# Shaping a nanobody against a bacterial GIY-YIG nuclease

A tyrosine on one of the target's β-strands sits where two nanobody loops meet: CDR2 leans on it, while CDR3 pairs with its backbone. The target is a bacterial GIY-YIG nuclease family protein. All structures and binding effects described here are computed, and none has been tested experimentally.

Target sequence: MYYVYILQRKRNSHFYIGYTNNLKKRVKQHQRKDQSRLIYYEAYLSEKIARIRERRLKHYGSAWRALRKRIGA

Starting nanobody: QVQLVESGGGVVQPGRSLRLSCAASGSVSSIGVMGWYRQAPGKQRELVASIIVDIDLTNYADSVKGRFTISRDNSKNTMYLQMNSLKPEDTAVYYCYANVRSTPNVVSLRRNAYWGQGTQVTVSS

In silico complex, binder last:
Amino acid sequence: MYYVYILQRKRNSHFYIGYTNNLKKRVKQHQRKDQSRLIYYEAYLSEKIARIRERRLKHYGSAWRALRKRIGA
Amino acid sequence: QVQLVESGGGVVQPGRSLRLSCAASGSVSSIGVMGWYRQAPGKQRELVASIIVDIDLTNYADSVKGRFTISRDNSKNTMYLQMNSLKPEDTAVYYCYANVRSTPNVVSLRRNAYWGQGTQVTVSS
């Protein structure tokens, strides 16, 4: 299973968009380093599809803006 | 489309234990996150514990770590909060909550939240 995920650092600060094949481990790593929280994820059977999705969210402001609107971020 | 019913609250002496239950009904297969919040009089509602179902990731507030344990019984669609070594500062209304999937593969922890009506926990001599 391949994940595209979004963390929010501190209550009123920046979002982080990431990709992982181990969401539990990756979230624990972030929590050990800062006070970020998981706010959203998408699960995919295909690594290729997950990577494409991550790149769209990172590199296309319209894709990220549309997602933020849907999830109230 | 998800209903949550808390039970197990009450009045107990400091140092004692309580076990809260949250029974989920309706579209329970759509639940992606479950957890507990609490609200003491005059204070903001705060996260106590949560579990992300897909990855079995538990989180606890610092004030309850080592004393409280969240768990689920998947066969009964019920979540539990075991509260040990209770203190007067644990006095609050405890709310069960759940976030449901927007699609089978997507979980938003900021949308699609459902709440129970709450159960009172009072720790006093």

Numbering runs sequentially along each chain, without an antibody numbering scheme. That tyrosine is the target's Tyr41. The nanobody's CDR3 lies alongside its strand, forming backbone hydrogen bonds to target Ile39, Tyr41 and Ala43, while CDR2 also covers the target helix bearing Leu23 through Gln31. Every change below is in the nanobody, and the starting design is the first lead.

## 1. Positions 106, 109 and 111

This variant changes valine 106 to tryptophan, leucine 109 to phenylalanine and arginine 111 to tryptophan, all in CDR3. Val106 rests on target Tyr40 and Glu42, Leu109 on Leu38 and Ile39, and Arg111 on Ile71.

It scores far below the start and is dropped. No reliable complex emerges, possibly because three large rings crowd the paired strands.

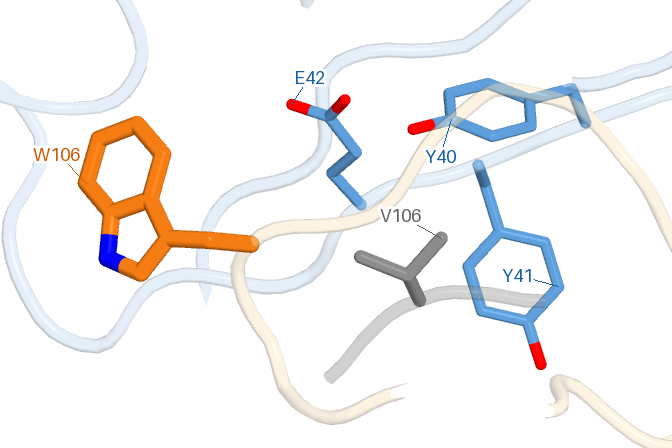
Valine 106 to tryptophan, overlaid on the earlier pose near Tyr40, Tyr41 and Glu42, with the old side chain gray, the new one orange and target residues blue. Here and below, any dashes link polar atoms that lie close in one sampled model; the discussion ignores those that don't recur across predictions.

## 2. Position 111

The change is arginine 111 to alanine. Besides touching target Ile71, this arginine hydrogen-bonds to the backbone of Lys69 and Arg70.

Predicted binding is improved, making this the current lead. Ala111 only grazes target Arg70 and Ile71, while the nanobody's Arg110 gains contact with target Ala73. Removing a flexible, positive side chain beside two basic target residues may be worth more than the lost hydrogen bonds.

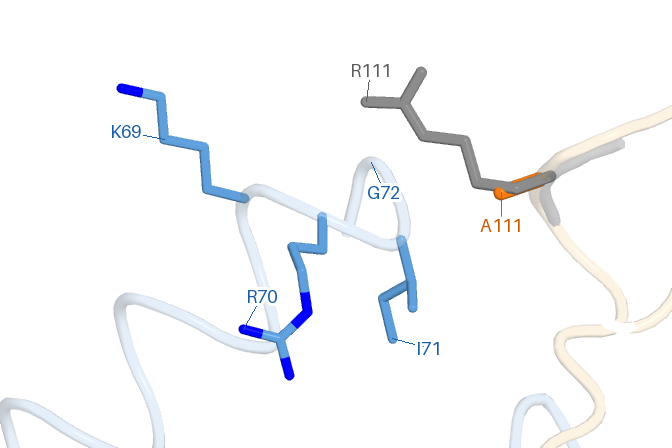
Arginine 111 to alanine, beside target Lys69, Arg70, Ile71 and Gly72.

## 3. Positions 101, 107 and 109

In CDR3, the changes are arginine 101 to valine, valine 107 to leucine and leucine 109 to methionine. Arg101 brushes target Tyr41, while Val107 and Leu109 pair with the backbones of Tyr41 and Ile39.

The result is a much poorer predicted binder, and the current lead stays. Its placement is uncertain. Reshaping two strand-pairing residues at once may spoil their fit, though no single change can be blamed.

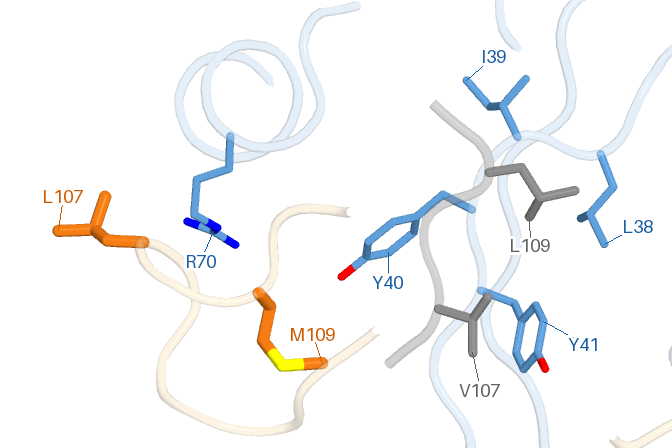
Leucine 109 to methionine and valine 107 to leucine, overlaid on the earlier pose along target Leu38 through Tyr41.

## 4. Positions 59 and 106

Next come asparagine 59 to threonine in CDR2 and valine 106 to proline in CDR3. Asn59 hydrogen-bonds to target Gln31, and Val106 lies against Tyr40 and Glu42.

Together they are expected to reduce affinity sharply, so neither is kept. The model finds no convincing arrangement. Proline could distort the pairing strand, and threonine may be too short to reach Gln31.

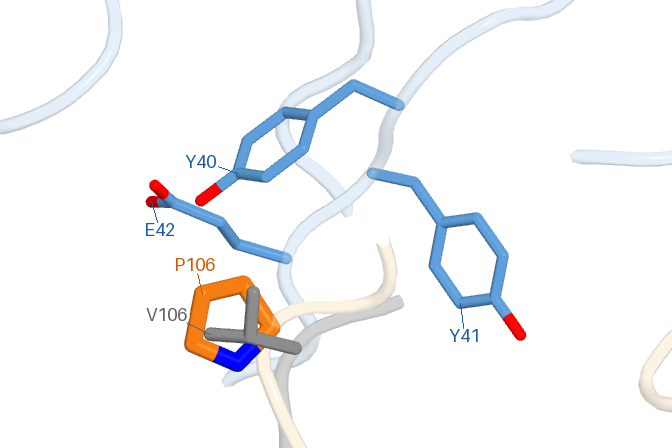
Valine 106 to proline, with target Tyr40, Tyr41 and Glu42.

## 5. Positions 107 and 110

This CDR3 variant takes valine 107 to methionine and arginine 110 to leucine. Val107 sits against target Tyr41, and Arg110 against Ile39 and Ala73.

It scores above the current lead and replaces it. Both new residues keep those contacts, and the nanobody's Leu109 now reaches Tyr41 too. Leucine plausibly suits the nonpolar patch while removing a positive charge near target Arg37, but the two changes are not separated here.

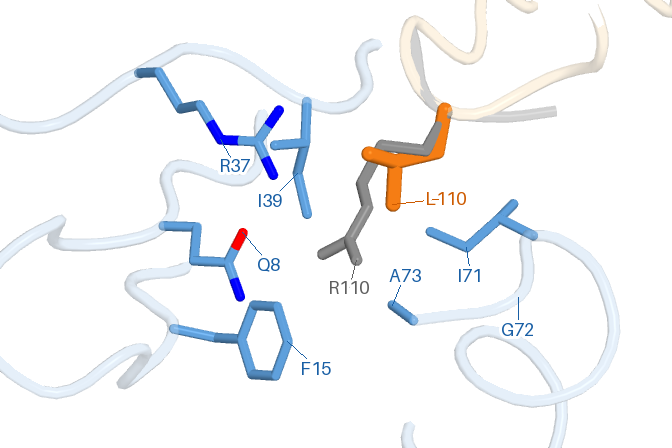
Arginine 110 to leucine, among target residues including Gln8, Arg37, Ile39 and Ala73.

## 6. Position 102

Changing serine 102 to leucine alters a CDR3 residue with no consistent target contact.

The change is expected to help and is carried forward. Leu102 makes only glancing contact with target Tyr40 and Ile71. It may shelter a little hydrophobic surface or steady the loop, but such light contact does not fully explain the gain.

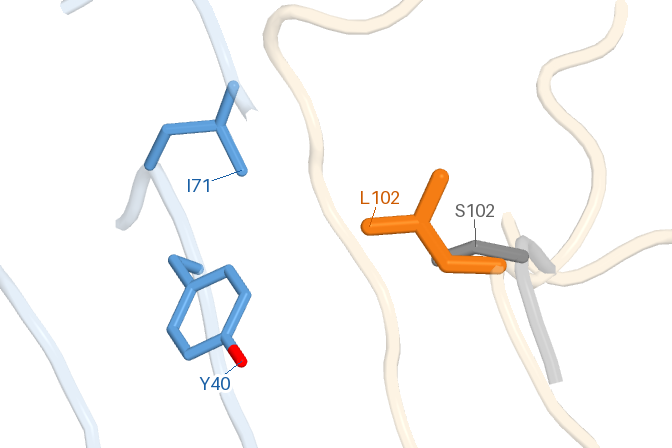
Serine 102 to leucine, near target Tyr40 and Ile71.

## 7. Positions 55 and 109

Here isoleucine 55 to glutamine accompanies leucine 109 to phenylalanine. Ile55, in CDR2, touches target Leu23 and Lys24, while Leu109 contacts Leu38, Ile39 and Tyr41.

Predicted binding is greatly reduced, and the pair is discarded. Without a trustworthy complex, the cause could be lost hydrophobic contact at the helix, crowding at the strand, or both.

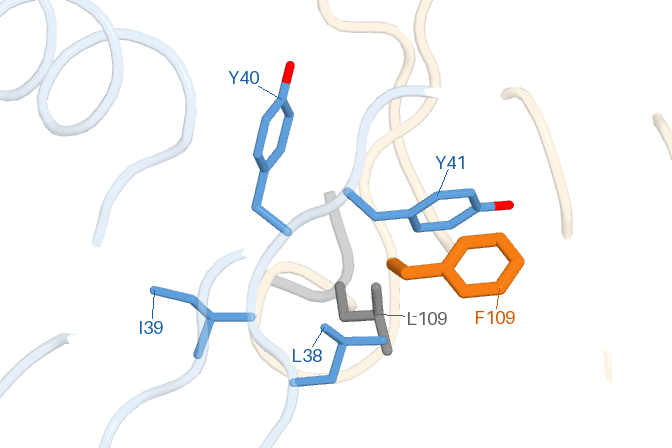
Leucine 109 to phenylalanine, beside target Leu38 through Tyr41.

## 8. Position 110

The single change is leucine 110 to phenylalanine, where the leucine nestles against target Ile39 and Ala73.

This variant scores below the current lead, so leucine stays. Phe110 keeps both contacts and adds target Arg37, but the nanobody's Ile52 loses touch with Tyr41. The larger ring may shift the binder enough to loosen CDR2.

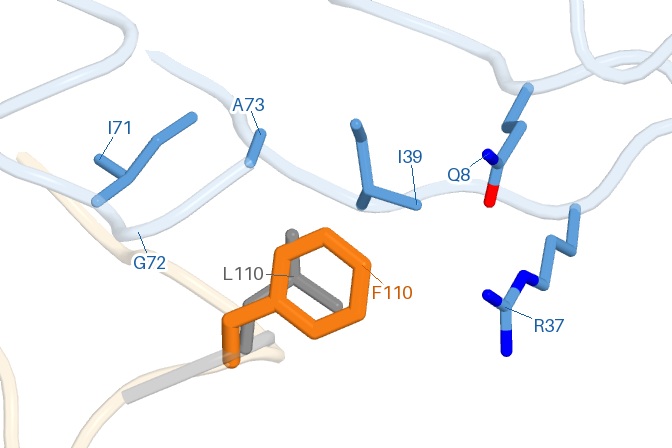
Leucine 110 to phenylalanine, with target residues including Arg37, Ile39 and Ala73.

## 9. Position 57

In CDR2, leucine 57 to glutamine replaces a side chain spanning Lys24, Val27 and Lys28 on the target helix.

It is expected to hurt binding and is left out. Gln57 retains only Lys28, and the nanobody's Ile52 again parts from Tyr41. Valine and the hydrocarbon stems of the lysines probably form a surface better suited to leucine than to a polar amide.

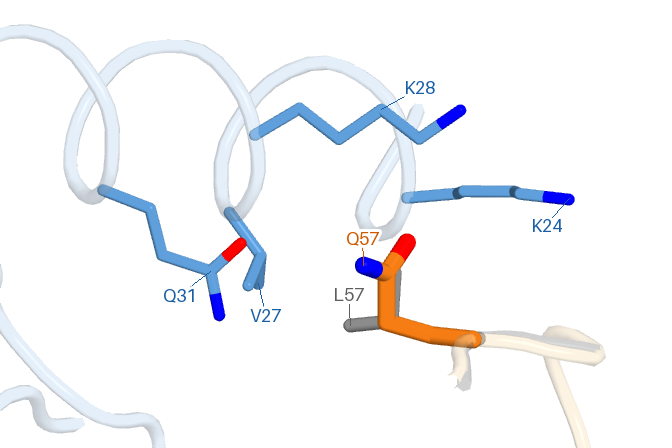
Leucine 57 to glutamine, facing target Lys24, Val27, Lys28 and Gln31.

## 10. Positions 52, 55 and 109

This variant combines isoleucine 52 to tyrosine, isoleucine 55 to phenylalanine and leucine 109 to serine. Ile52 touches target Tyr41, Ile55 meets Leu23 and Lys24, and Leu109 covers Leu38, Ile39 and Tyr41.

It is a far poorer predicted binder and goes no further. No dependable binding mode appears. The rings may overfill the CDR2 interface while serine strips hydrophobic contact from CDR3.

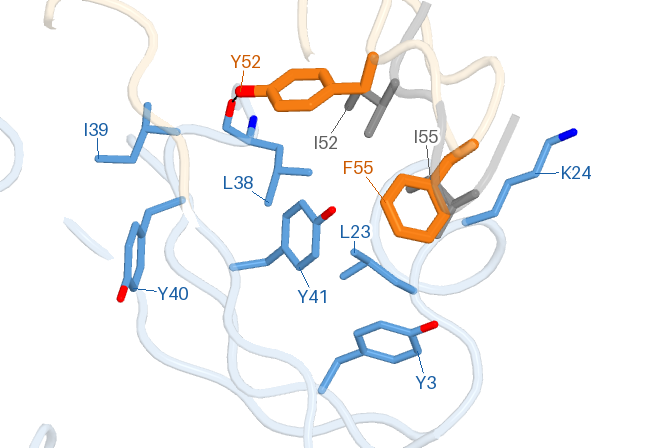
Isoleucine 55 to phenylalanine and isoleucine 52 to tyrosine, near target residues including Leu23, Lys24 and Tyr41.

## 11. Positions 105, 107 and 113

The CDR3 changes are asparagine 105 to glycine, methionine 107 to valine and alanine 113 to isoleucine. Asn105 lies against target Ala43, hydrogen-bonding through both backbone and side chain. Met107 engages Tyr41, and Ala113 has no lasting target contact.

The combination is expected to enhance affinity and becomes the current lead. Gly105 keeps just the backbone bond, Val107 preserves the Tyr41 contacts, and Ile113 makes no steady contact. Leu109 no longer reaches Tyr41. These contacts do not explain the gain, which might reflect a more comfortable loop conformation.

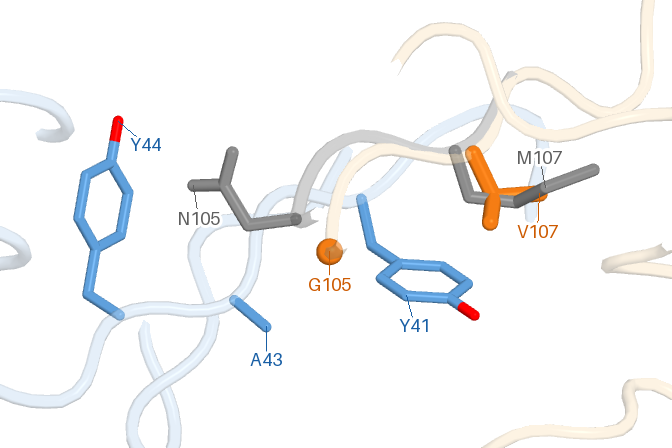
Asparagine 105 to glycine and methionine 107 to valine, with target Tyr41, Ala43 and Tyr44.

## 12. Position 106

Changing valine 106 to isoleucine adds one carbon to a side chain resting on target Tyr40 and Glu42.

Predicted binding is essentially unchanged, and valine is retained. Ile106 touches the same residues, suggesting that either β-branched side chain fits and the extra carbon adds little.

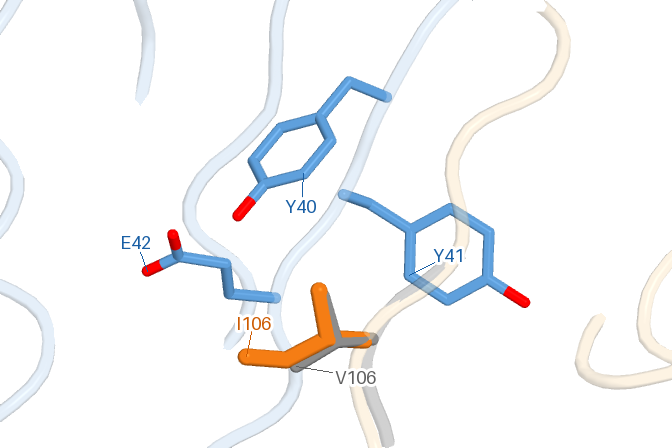
Valine 106 to isoleucine, beside target Tyr40, Tyr41 and Glu42.

## 13. Positions 57, 109 and 110

Now leucine 57 to proline joins leucine 109 to phenylalanine and leucine 110 to glycine. On the target, Leu57 covers Lys24, Val27 and Lys28, Leu109 meets Leu38 and Ile39, and Leu110 meets Ile39 and Ala73.

The variant scores far below the current lead and is set aside. It cannot be placed reliably, perhaps because hydrophobic contacts in both loops are disturbed together.

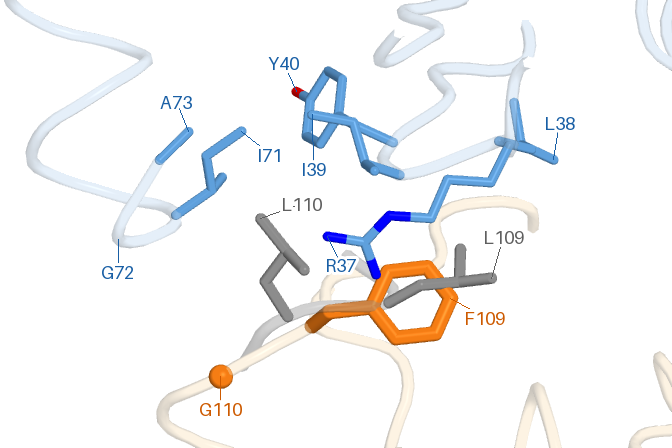
Leucine 109 to phenylalanine and leucine 110 to glycine, overlaid on the earlier pose near target Leu38, Ile39 and Ala73.

## 14. Position 110

With leucine 110 to glutamate, an acidic residue takes the place next to target Ile39 and Ala73.

Expected affinity drops steeply, so Leu110 remains. The modeled complex is no longer well defined. Although target Arg37 is nearby, any attraction probably fails to repay the cost of pulling a carboxylate out of water onto a nonpolar patch.

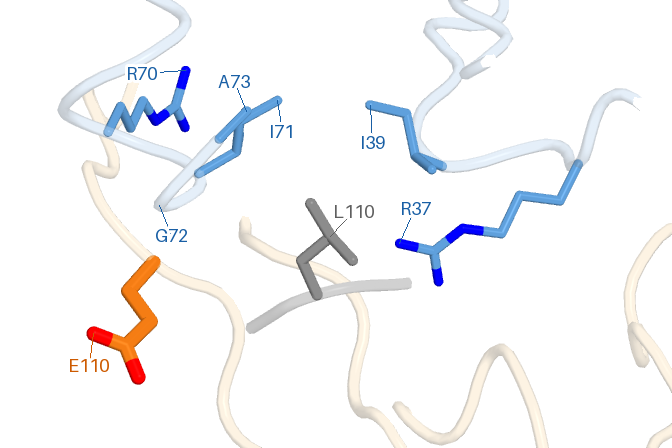
Leucine 110 to glutamate, overlaid on the earlier pose near target Arg37, Ile39 and Ala73.

## 15. Positions 53, 54 and 111

The changes are valine 53 to isoleucine and aspartate 54 to methionine in CDR2, plus alanine 111 to glycine in CDR3. Val53 has no stable target contact, Asp54 touches and hydrogen-bonds to target Tyr41, and Ala111 skims Ile71.

This set is expected to hurt badly and is not adopted. No clear docking geometry results. Losing the hydrogen bond to Tyr41 is a plausible cause, though the other changes may contribute.

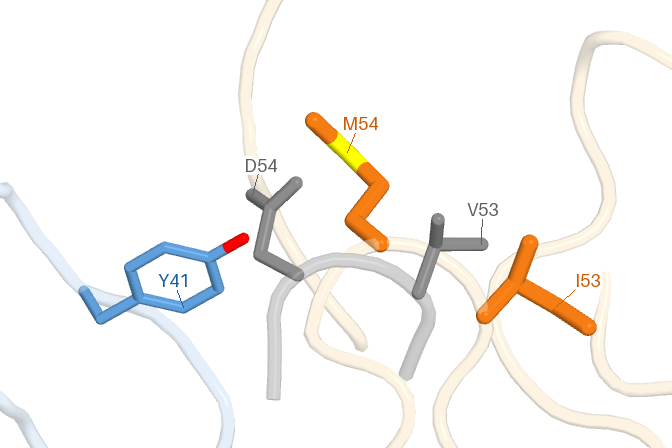
Aspartate 54 to methionine and valine 53 to isoleucine, with target Tyr41.

## 16. Position 108

The change is serine 108 to glycine, at a CDR3 residue that leans on target Ile71.

Predicted binding is reduced, and serine stays. Gly108 only brushes target Ile39 and Tyr40. The nanobody's Leu102 settles against Tyr40 and Leu109 against Tyr41, but Leu110 loses Ala73. Glycine may make the paired segment too flexible while giving up the Ile71 contact.

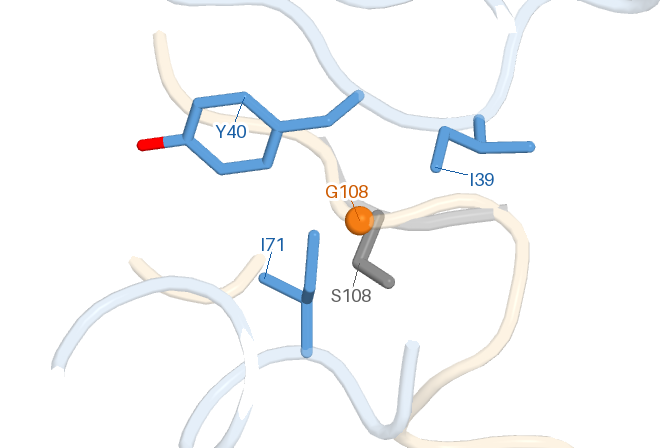
Serine 108 to glycine, near target Ile39, Tyr40 and Ile71.

## 17. Position 52

In CDR2, isoleucine 52 to glutamate replaces a side chain lying against target Tyr41.

This is a much poorer predicted binder, leaving the current lead in place. The model gives no credible bound structure. Burying a negative charge beside the aromatic ring, near the nanobody's own Asp54, is likely costly.

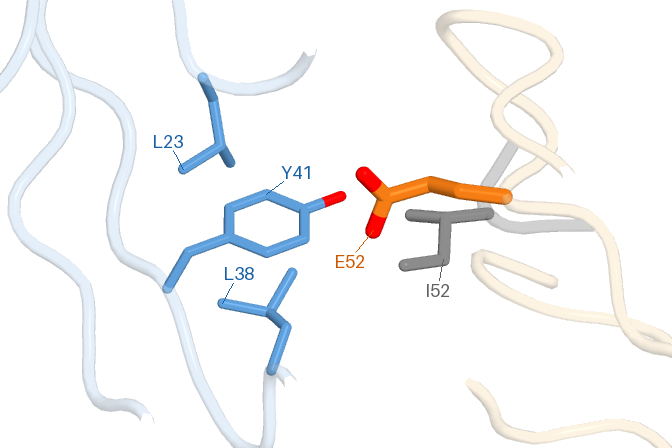
Isoleucine 52 to glutamate, overlaid on the earlier pose near target Leu23, Leu38 and Tyr41.

## What the predictions favor

The best design is variant 11, which scores far above the start and has a confidently modeled interface. It differs from the start by Leu102, Gly105, Leu110, Ala111 and Ile113, with position 107 back at valine.

Final nanobody: QVQLVESGGGVVQPGRSLRLSCAASGSVSSIGVMGWYRQAPGKQRELVASIIVDIDLTNYADSVKGRFTISRDNSKNTMYLQMNSLKPEDTAVYYCYANVRLTPGVVSLLANIYWGQGTQVTVSS

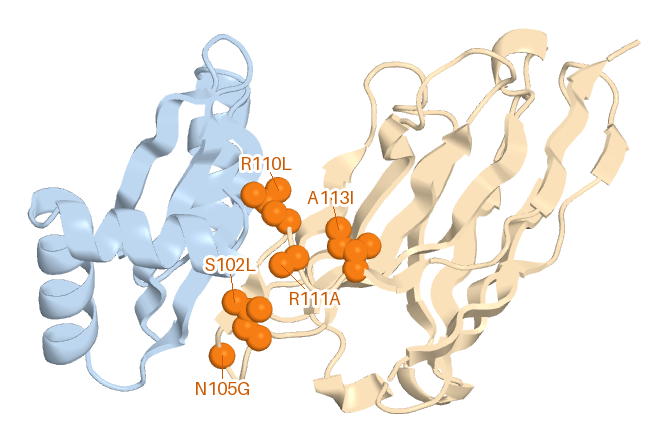
The final complex, with the target pale blue, the nanobody pale orange and side chains that differ from the start as orange spheres.

The predictions favor a CDR3 whose residues 105, 107 and 109 pair with the backbone of target Ala43, Tyr41 and Ile39. Moderate aliphatic side chains suit this stretch: valine or isoleucine at 106, valine or methionine at 107, and leucine at 109 and 110. Every variant replacing Leu109 scores far lower, although each carries other changes. Serine is preferred to glycine at 108, alanine to arginine at 111, and leucine to serine at 102.

In CDR2, the favored arrangement keeps Ile52 and the hydrogen-bonding Asp54 against target Tyr41, with Ile55 and Leu57 on the target helix and Asp56 and Asn59 supplying polar contacts there. The clearest things to avoid are glutamate at 52 or 110, glutamine at 57, phenylalanine at 110 and glycine at 108. Prolines and added aromatic rings elsewhere in the interface also look unfavorable, but that evidence comes only from combined changes.